Designing a minibinder against a LAGLIDADG homing endonuclease

Target sequence: MNIRQRYPLFNEQKVGANIIKELFKLTDDDFKQANPKHNGVIGFESWYIDFNGNLQCITRDVELFIYLRDVKHIPIMLLDTKIMVVLPKHLPPQCSVIIKGVPNTFSIDDVKNEITNKYKSMYSIGELVGTNNGRTRYLRLDLTDTNEYKQLLNSGIICIEGQCLHVF

Starting binder sequence: GKKSLKEILKEIKEKIKKELALLKSKGYRPLGMFDKNKPFYEYAFVNADNPESIKSAEDSYDDEEYDINLRIAVLYRQLDRVERRLQ

The target was a LAGLIDADG homing endonuclease from Rotaria sp. Silwood2, possibly a single domain of it. The 87-residue binder laid a strand, from Tyr41 to Asn47, between two target strands, pairing backbones with Leu55, Cys57 and Thr59 on one side and Met84 and Val86 on the other. The binder's third helix lay across target Pro93, Ile98 and Arg140.

All structures and outcomes here were computed, so the effects on binding, however believable, remain unmeasured. Each variant was compared with its parent, the best design up to that point, and mutations always refer to the binder.

1. K36P ranked higher than the starting design and became the parent. This loop position only grazed target Gln94, as either lysine or proline, and a few contacts elsewhere disappeared, so the contacts did not explain the gain. Proline restricts the backbone and may have steadied the loop leading into the binding strand.

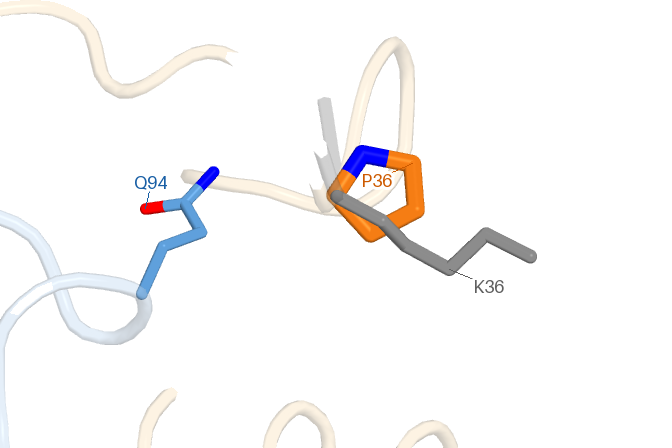
K36P beside target Gln94, with the old side chain in gray, the new one in orange and the target in blue. Throughout, dashed lines are the polar contacts of just the one model drawn; the discussion ignores those that don't recur across predictions.

2. L70W/R77T ranked lower. In the third helix, Leu70 had rested on target Ile98 and Arg140, whereas the bulkier tryptophan lay against Pro92 and Pro93. Arg77 had hydrogen-bonded to the target backbone at Pro93, Ser96 and Phe168, but the short threonine only packed against Pro93. The binder's Asp67 also lost its salt bridge to target Arg140. Either mutation could have unsettled the helix.

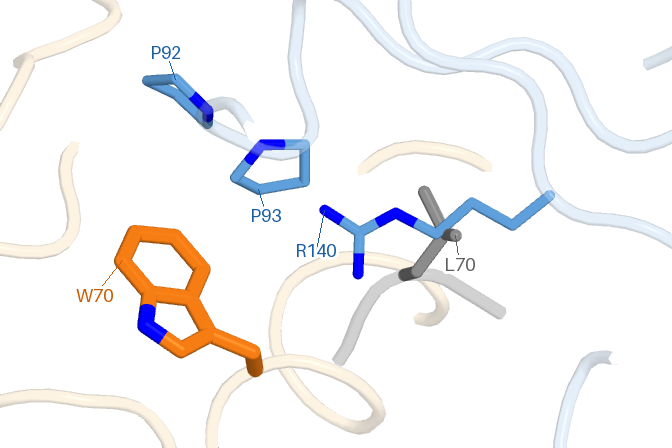
L70W with target Pro92, Pro93 and Arg140, the old binder overlaid on the new pose.

3. K38L/Y41M/A73G ranked about level with the parent, which was retained. Leu38 removed a positive charge from beside target Arg60, while Gly73 gave up most of alanine's contact with target Pro93. Met41 kept the backbone bond to target Thr59 and still touched Val62, Phe65 and Pro92, though it covered less than tyrosine had. Relief of charge repulsion may have offset the lost packing.

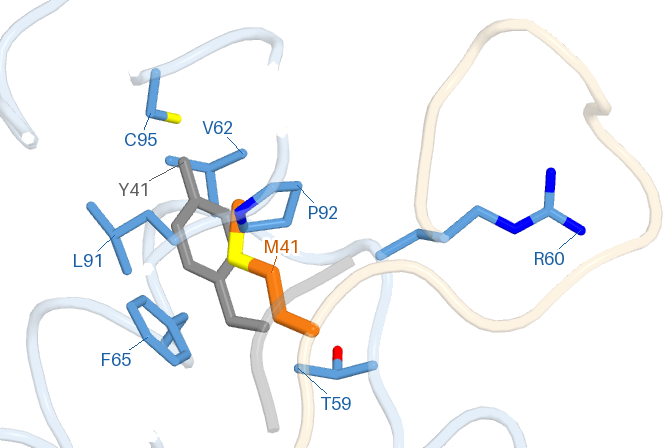
Y41M among target Thr59, Arg60, Val62, Phe65, Leu91, Pro92 and Cys95.

4. With E42I/I54W, the design ranked lower. Strand position 42 skimmed target Cys57 and Ile58 as either glutamate or isoleucine, and position 54 in the second helix met target Met84 as either isoleucine or tryptophan. The added hydrophobic surface thus found no new partner at these positions. The binder's Asp35 lost its backbone bond to target Gln94, but the cause of the drop remained unclear.

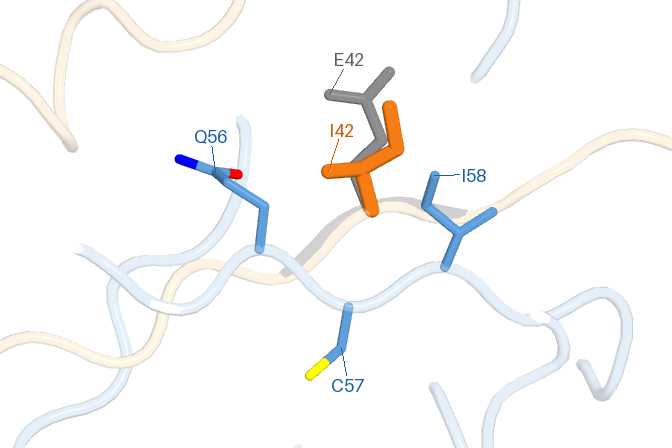
E42I next to target Gln56, Cys57 and Ile58.

5. Y41R alone ranked far lower. Tyr41 had filled a largely nonpolar pocket formed by target Val62, Phe65, Leu91, Pro92 and Cys95, with Thr59 and Arg60 alongside. Arginine preserved the backbone bond to Thr59 but packed only against Phe65. A charged side chain near Arg60 was probably a poor substitute for a broad ring, and strand pairing did not make up the difference.

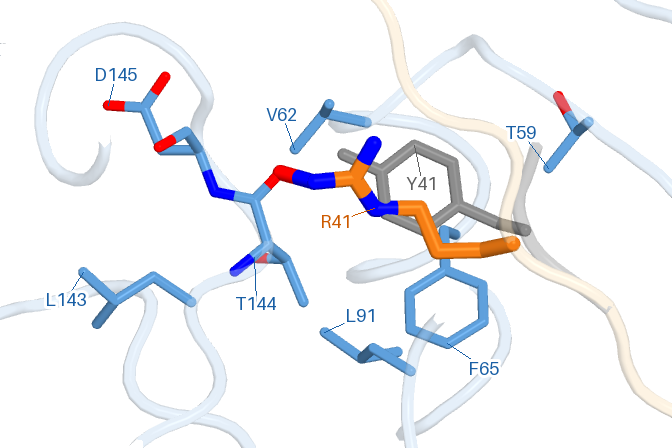
Y41R with target Thr59, Val62, Phe65, Leu91, Leu143, Thr144 and Asp145.

6. D35Y/A44F/V46M also ranked far below the parent. Tyr35 made no lasting target contact, whereas aspartate had bonded through its backbone to target Gln94. In the strand, Phe44 and Met46 lost the backbone bonds that alanine and valine had made to target Val86 and Met84, and valine's packing went too. The larger side chains may have kept the strands from closing together.

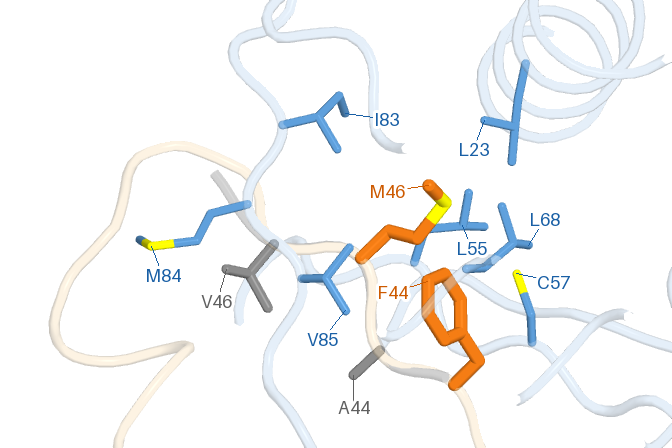
V46M and A44F near target Leu23, Leu55, Cys57, Leu68, Ile83, Met84 and Val85.

7. F34M/N37D ranked higher and was carried forward. Neither loop position had held a steady contact with the target, and Met34 still did not. Asp37, however, formed a salt bridge with target Lys150. That new charge pair was the likeliest source of the gain, although the two mutations were never tested apart.

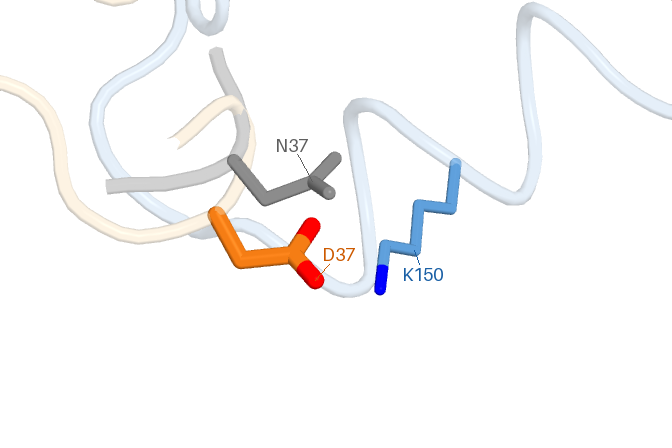
N37D and target Lys150.

8. On its own, Y41V ranked far lower than the new parent. Valine suits strands and kept the backbone bond to target Thr59, but it touched only Phe65 and Pro92, losing tyrosine's contacts with Val62, Leu91 and Cys95. Nonpolar character was evidently not enough; the pocket appeared to need a side chain with more reach.

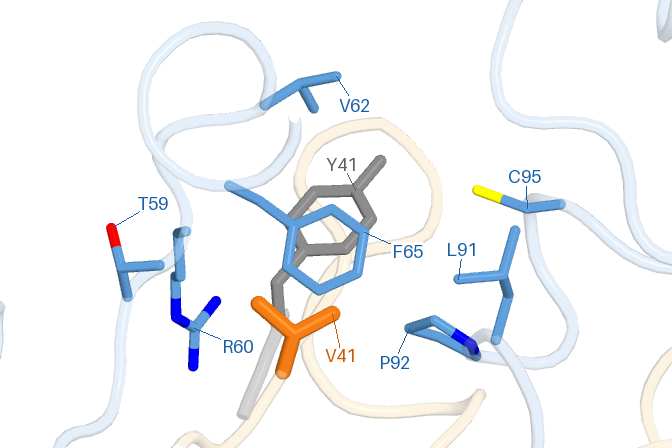
Y41V with target Thr59, Arg60, Val62, Phe65, Leu91, Pro92 and Cys95.

9. The triple mutant Y41L/F45Y/N47D ranked far lower. Leu41 reached target Val62 and Phe65 but missed Leu91 and Cys95. Tyr45 kept phenylalanine's backbone bond but no longer packed on target Leu55 or Ile83, and it brought a hydroxyl into oily surroundings. Asp47 rested on target Thr81 as asparagine had. Both the smaller residue at 41 and the more polar one at 45 were plausible costs.

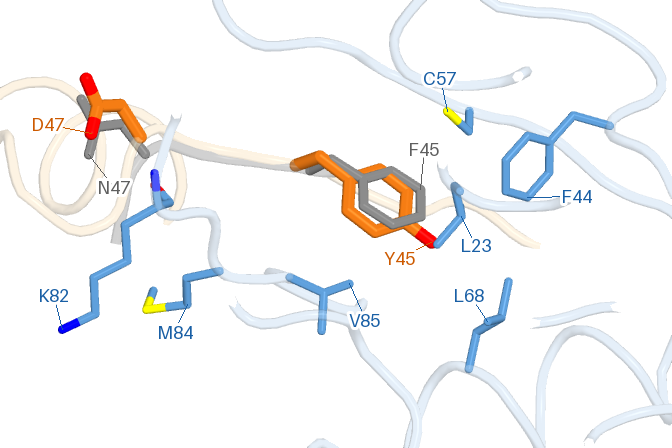
F45Y and N47D with target Leu23, Phe44, Cys57, Leu68, Lys82, Met84 and Val85.

10. E42L/N50L ranked well beneath the parent. Leu42 made firmer contact with target Ile58 than glutamate had, while loop position 50 traded a glancing touch on target Pro8 for equally faint ones on Asn52 and Asn54. Nearby, the binder's Ala48, Asp49 and Ser53 lost contacts with target Ile83, Lys82 and Asn54, respectively. A disturbed loop after the strand may have outweighed the extra packing.

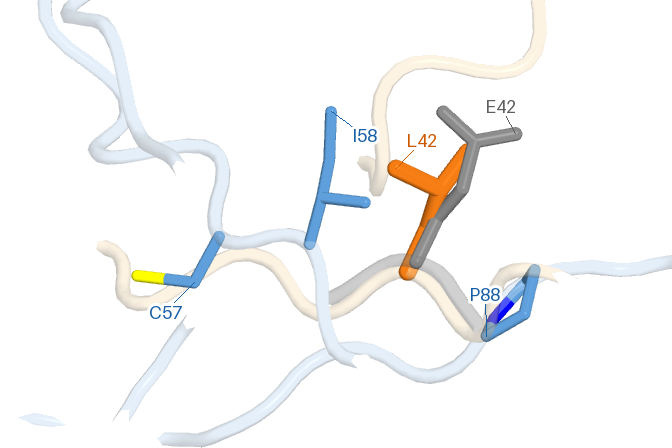
E42L beside target Cys57, Ile58 and Pro88.

11. For Y41M/D49N/Y66K, the ranking was far lower. Met41 again touched target Val62, Phe65 and Pro92, and Asn49 loosened aspartate's contact with target Lys82. Lys66 lost tyrosine's packing on target His90 and Leu91 and put a positive charge near Arg140. The binder's Asp63 also lost its salt bridge to target Lys89. Since Y41M had been tolerated in variant 3, suspicion fell on the other mutations, though its companions there might have masked a cost.

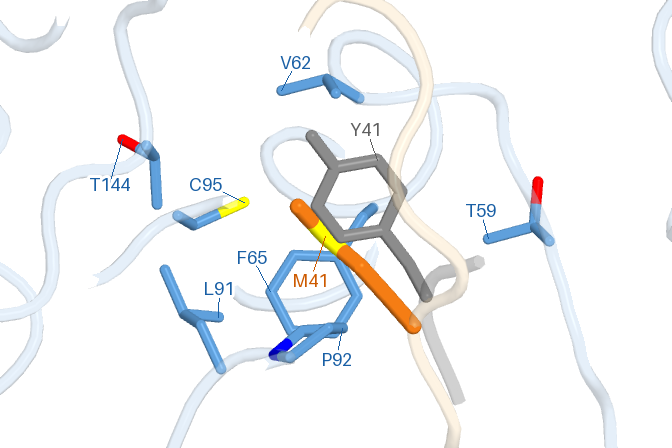
Y41M with target Thr59, Val62, Phe65, Leu91, Pro92, Cys95 and Thr144.

12. P36E/A44G ranked far lower. Glu36 lost even proline's faint contact with target Gln94, and the adjacent Asp35 no longer bonded to that residue. Gly44 retained alanine's backbone bond to target Val86, but the binder's Tyr61 lost its hold there. Both mutations allow more backbone freedom, which could have loosened the loop and the strand.

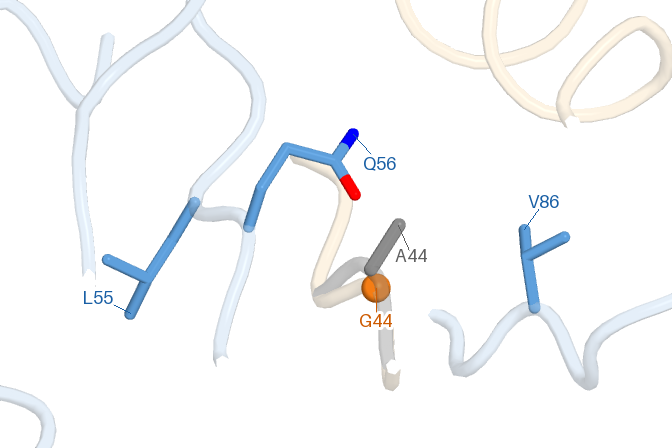
A44G near target Leu55, Gln56 and Val86.

13. N50D/Y61R likewise ranked far lower. Where asparagine had hardly touched the target, Asp50 gained a salt bridge to target Arg6 and packed against Tyr7. Arg61, by contrast, found no steady partner, whereas tyrosine had covered target Val86, Leu87 and Pro88 and bonded to the Val86 backbone. Losing the ring on this nonpolar patch probably cost more than the new charge pair returned.

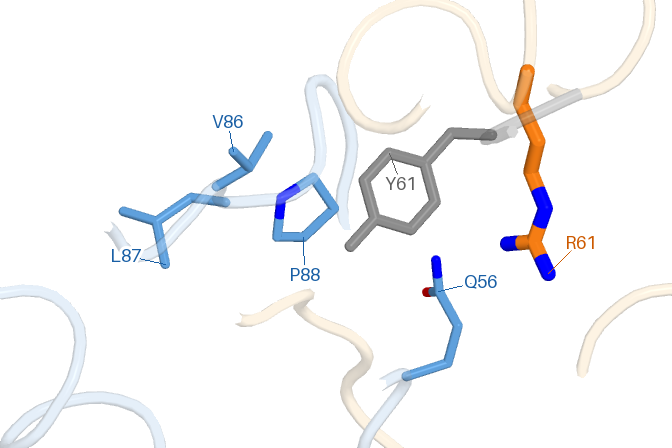
Y61R with target Gln56, Val86, Leu87 and Pro88.

14. G32Y/Y61F/A73Q ranked higher and replaced the parent. Phe61 still covered target Val86, Leu87 and Pro88, suggesting that tyrosine's hydroxyl was dispensable. Gln73 kept alanine's contact with target Pro93 and extended to Gln94. Tyr32 only brushed those two residues and lost glycine's backbone bond to Gln94; the binder's Asp35 lost its bond there too, while Leu31 gained one. No single mutation could be credited.

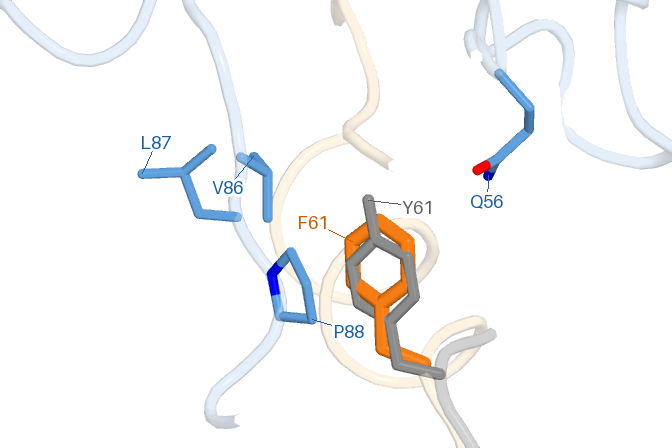
Y61F against target Gln56, Val86, Leu87 and Pro88.

15. D49A/S56W ranked lower than this parent. Ala49 gave up aspartate's contact with target Lys82. In the second helix, Trp56 exchanged serine's hydrogen bond to target Asn54 for one to Asp50, and packed against Phe51 as well as Asn52. Farther away, the binder's Leu31 lost its contacts with target Pro93 and Gln94. The added surface at the edge apparently did not repay these losses.

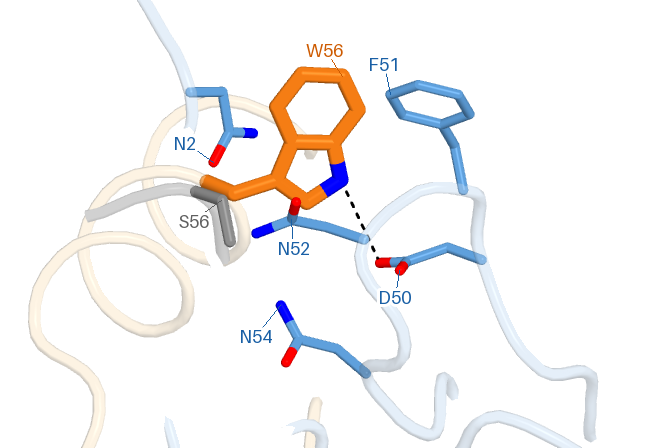
S56W among target Asn2, Asp50, Phe51, Asn52 and Asn54.

16. A44V/A57Y/F61L ranked far lower. Val44 kept the backbone bond to target Val86 and added packing on Asn54 and Gln56, while Tyr57 met Val86 as alanine had. Leu61 left the target patch of Val86, Leu87 and Pro88 and touched Lys89 instead. Loss of the ring was again a plausible cause, as was crowding from the two enlarged side chains.

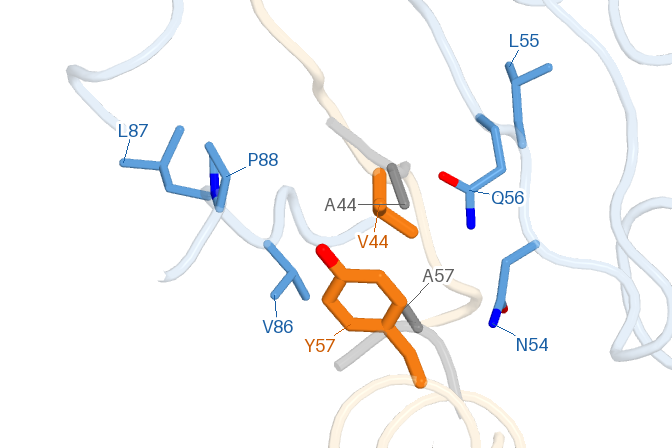
A44V and A57Y with target Asn54, Leu55, Gln56, Val86, Leu87 and Pro88.

The best design overall was variant 14, which carried G32Y/F34M/K36P/N37D/Y61F/A73Q. It ranked far higher than the start, and its interface was predicted with confidence.

Final binder sequence: GKKSLKEILKEIKEKIKKELALLKSKGYRPLYMMDPDKPFYEYAFVNADNPESIKSAEDSFDDEEYDINLRIQVLYRQLDRVERRLQ

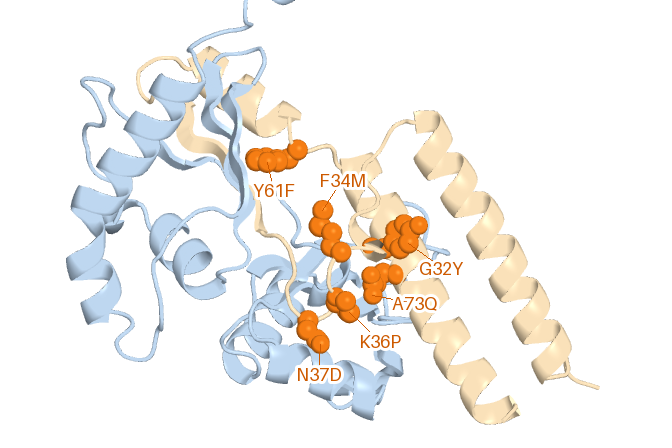
The whole final complex, with the target in pale blue, the binder in pale orange and the side chains that differ from the start as orange spheres.

The predictions favored a binder strand paired with the target on both sides and anchored by aromatic side chains. Tyr41 filled the pocket around target Val62, Phe65 and Leu91; arginine and valine each ranked far lower there, and methionine held level in only one combination. Tyr43, never mutated, packed on target Phe44, Phe65 and Leu68, while Phe45 lay against target Leu23, Leu55 and Val85. The compact Ala44 and Val46 maintained pairing with target Val86 and Met84. Beyond the strand, the predictions favored a ring at binder position 61, over target Val86 to Pro88.

Around this core, the best design had proline at 36, an acid at 37 facing target Lys150, and glutamine at 73 on target Pro93 and Gln94. Its third helix kept Tyr66 on target His90 and Leu91, Leu70 on Arg140, and the long Arg77 reaching the target backbone.

The predictions argued against charged or short residues at binder position 41. With less certainty, because the mutations came in groups, they also argued against replacing Ala44 or Val46, removing the rings at 61 and 66, losing the acid at 49, and adding hydrophobic bulk at peripheral positions such as 42, 50, 54 and 56.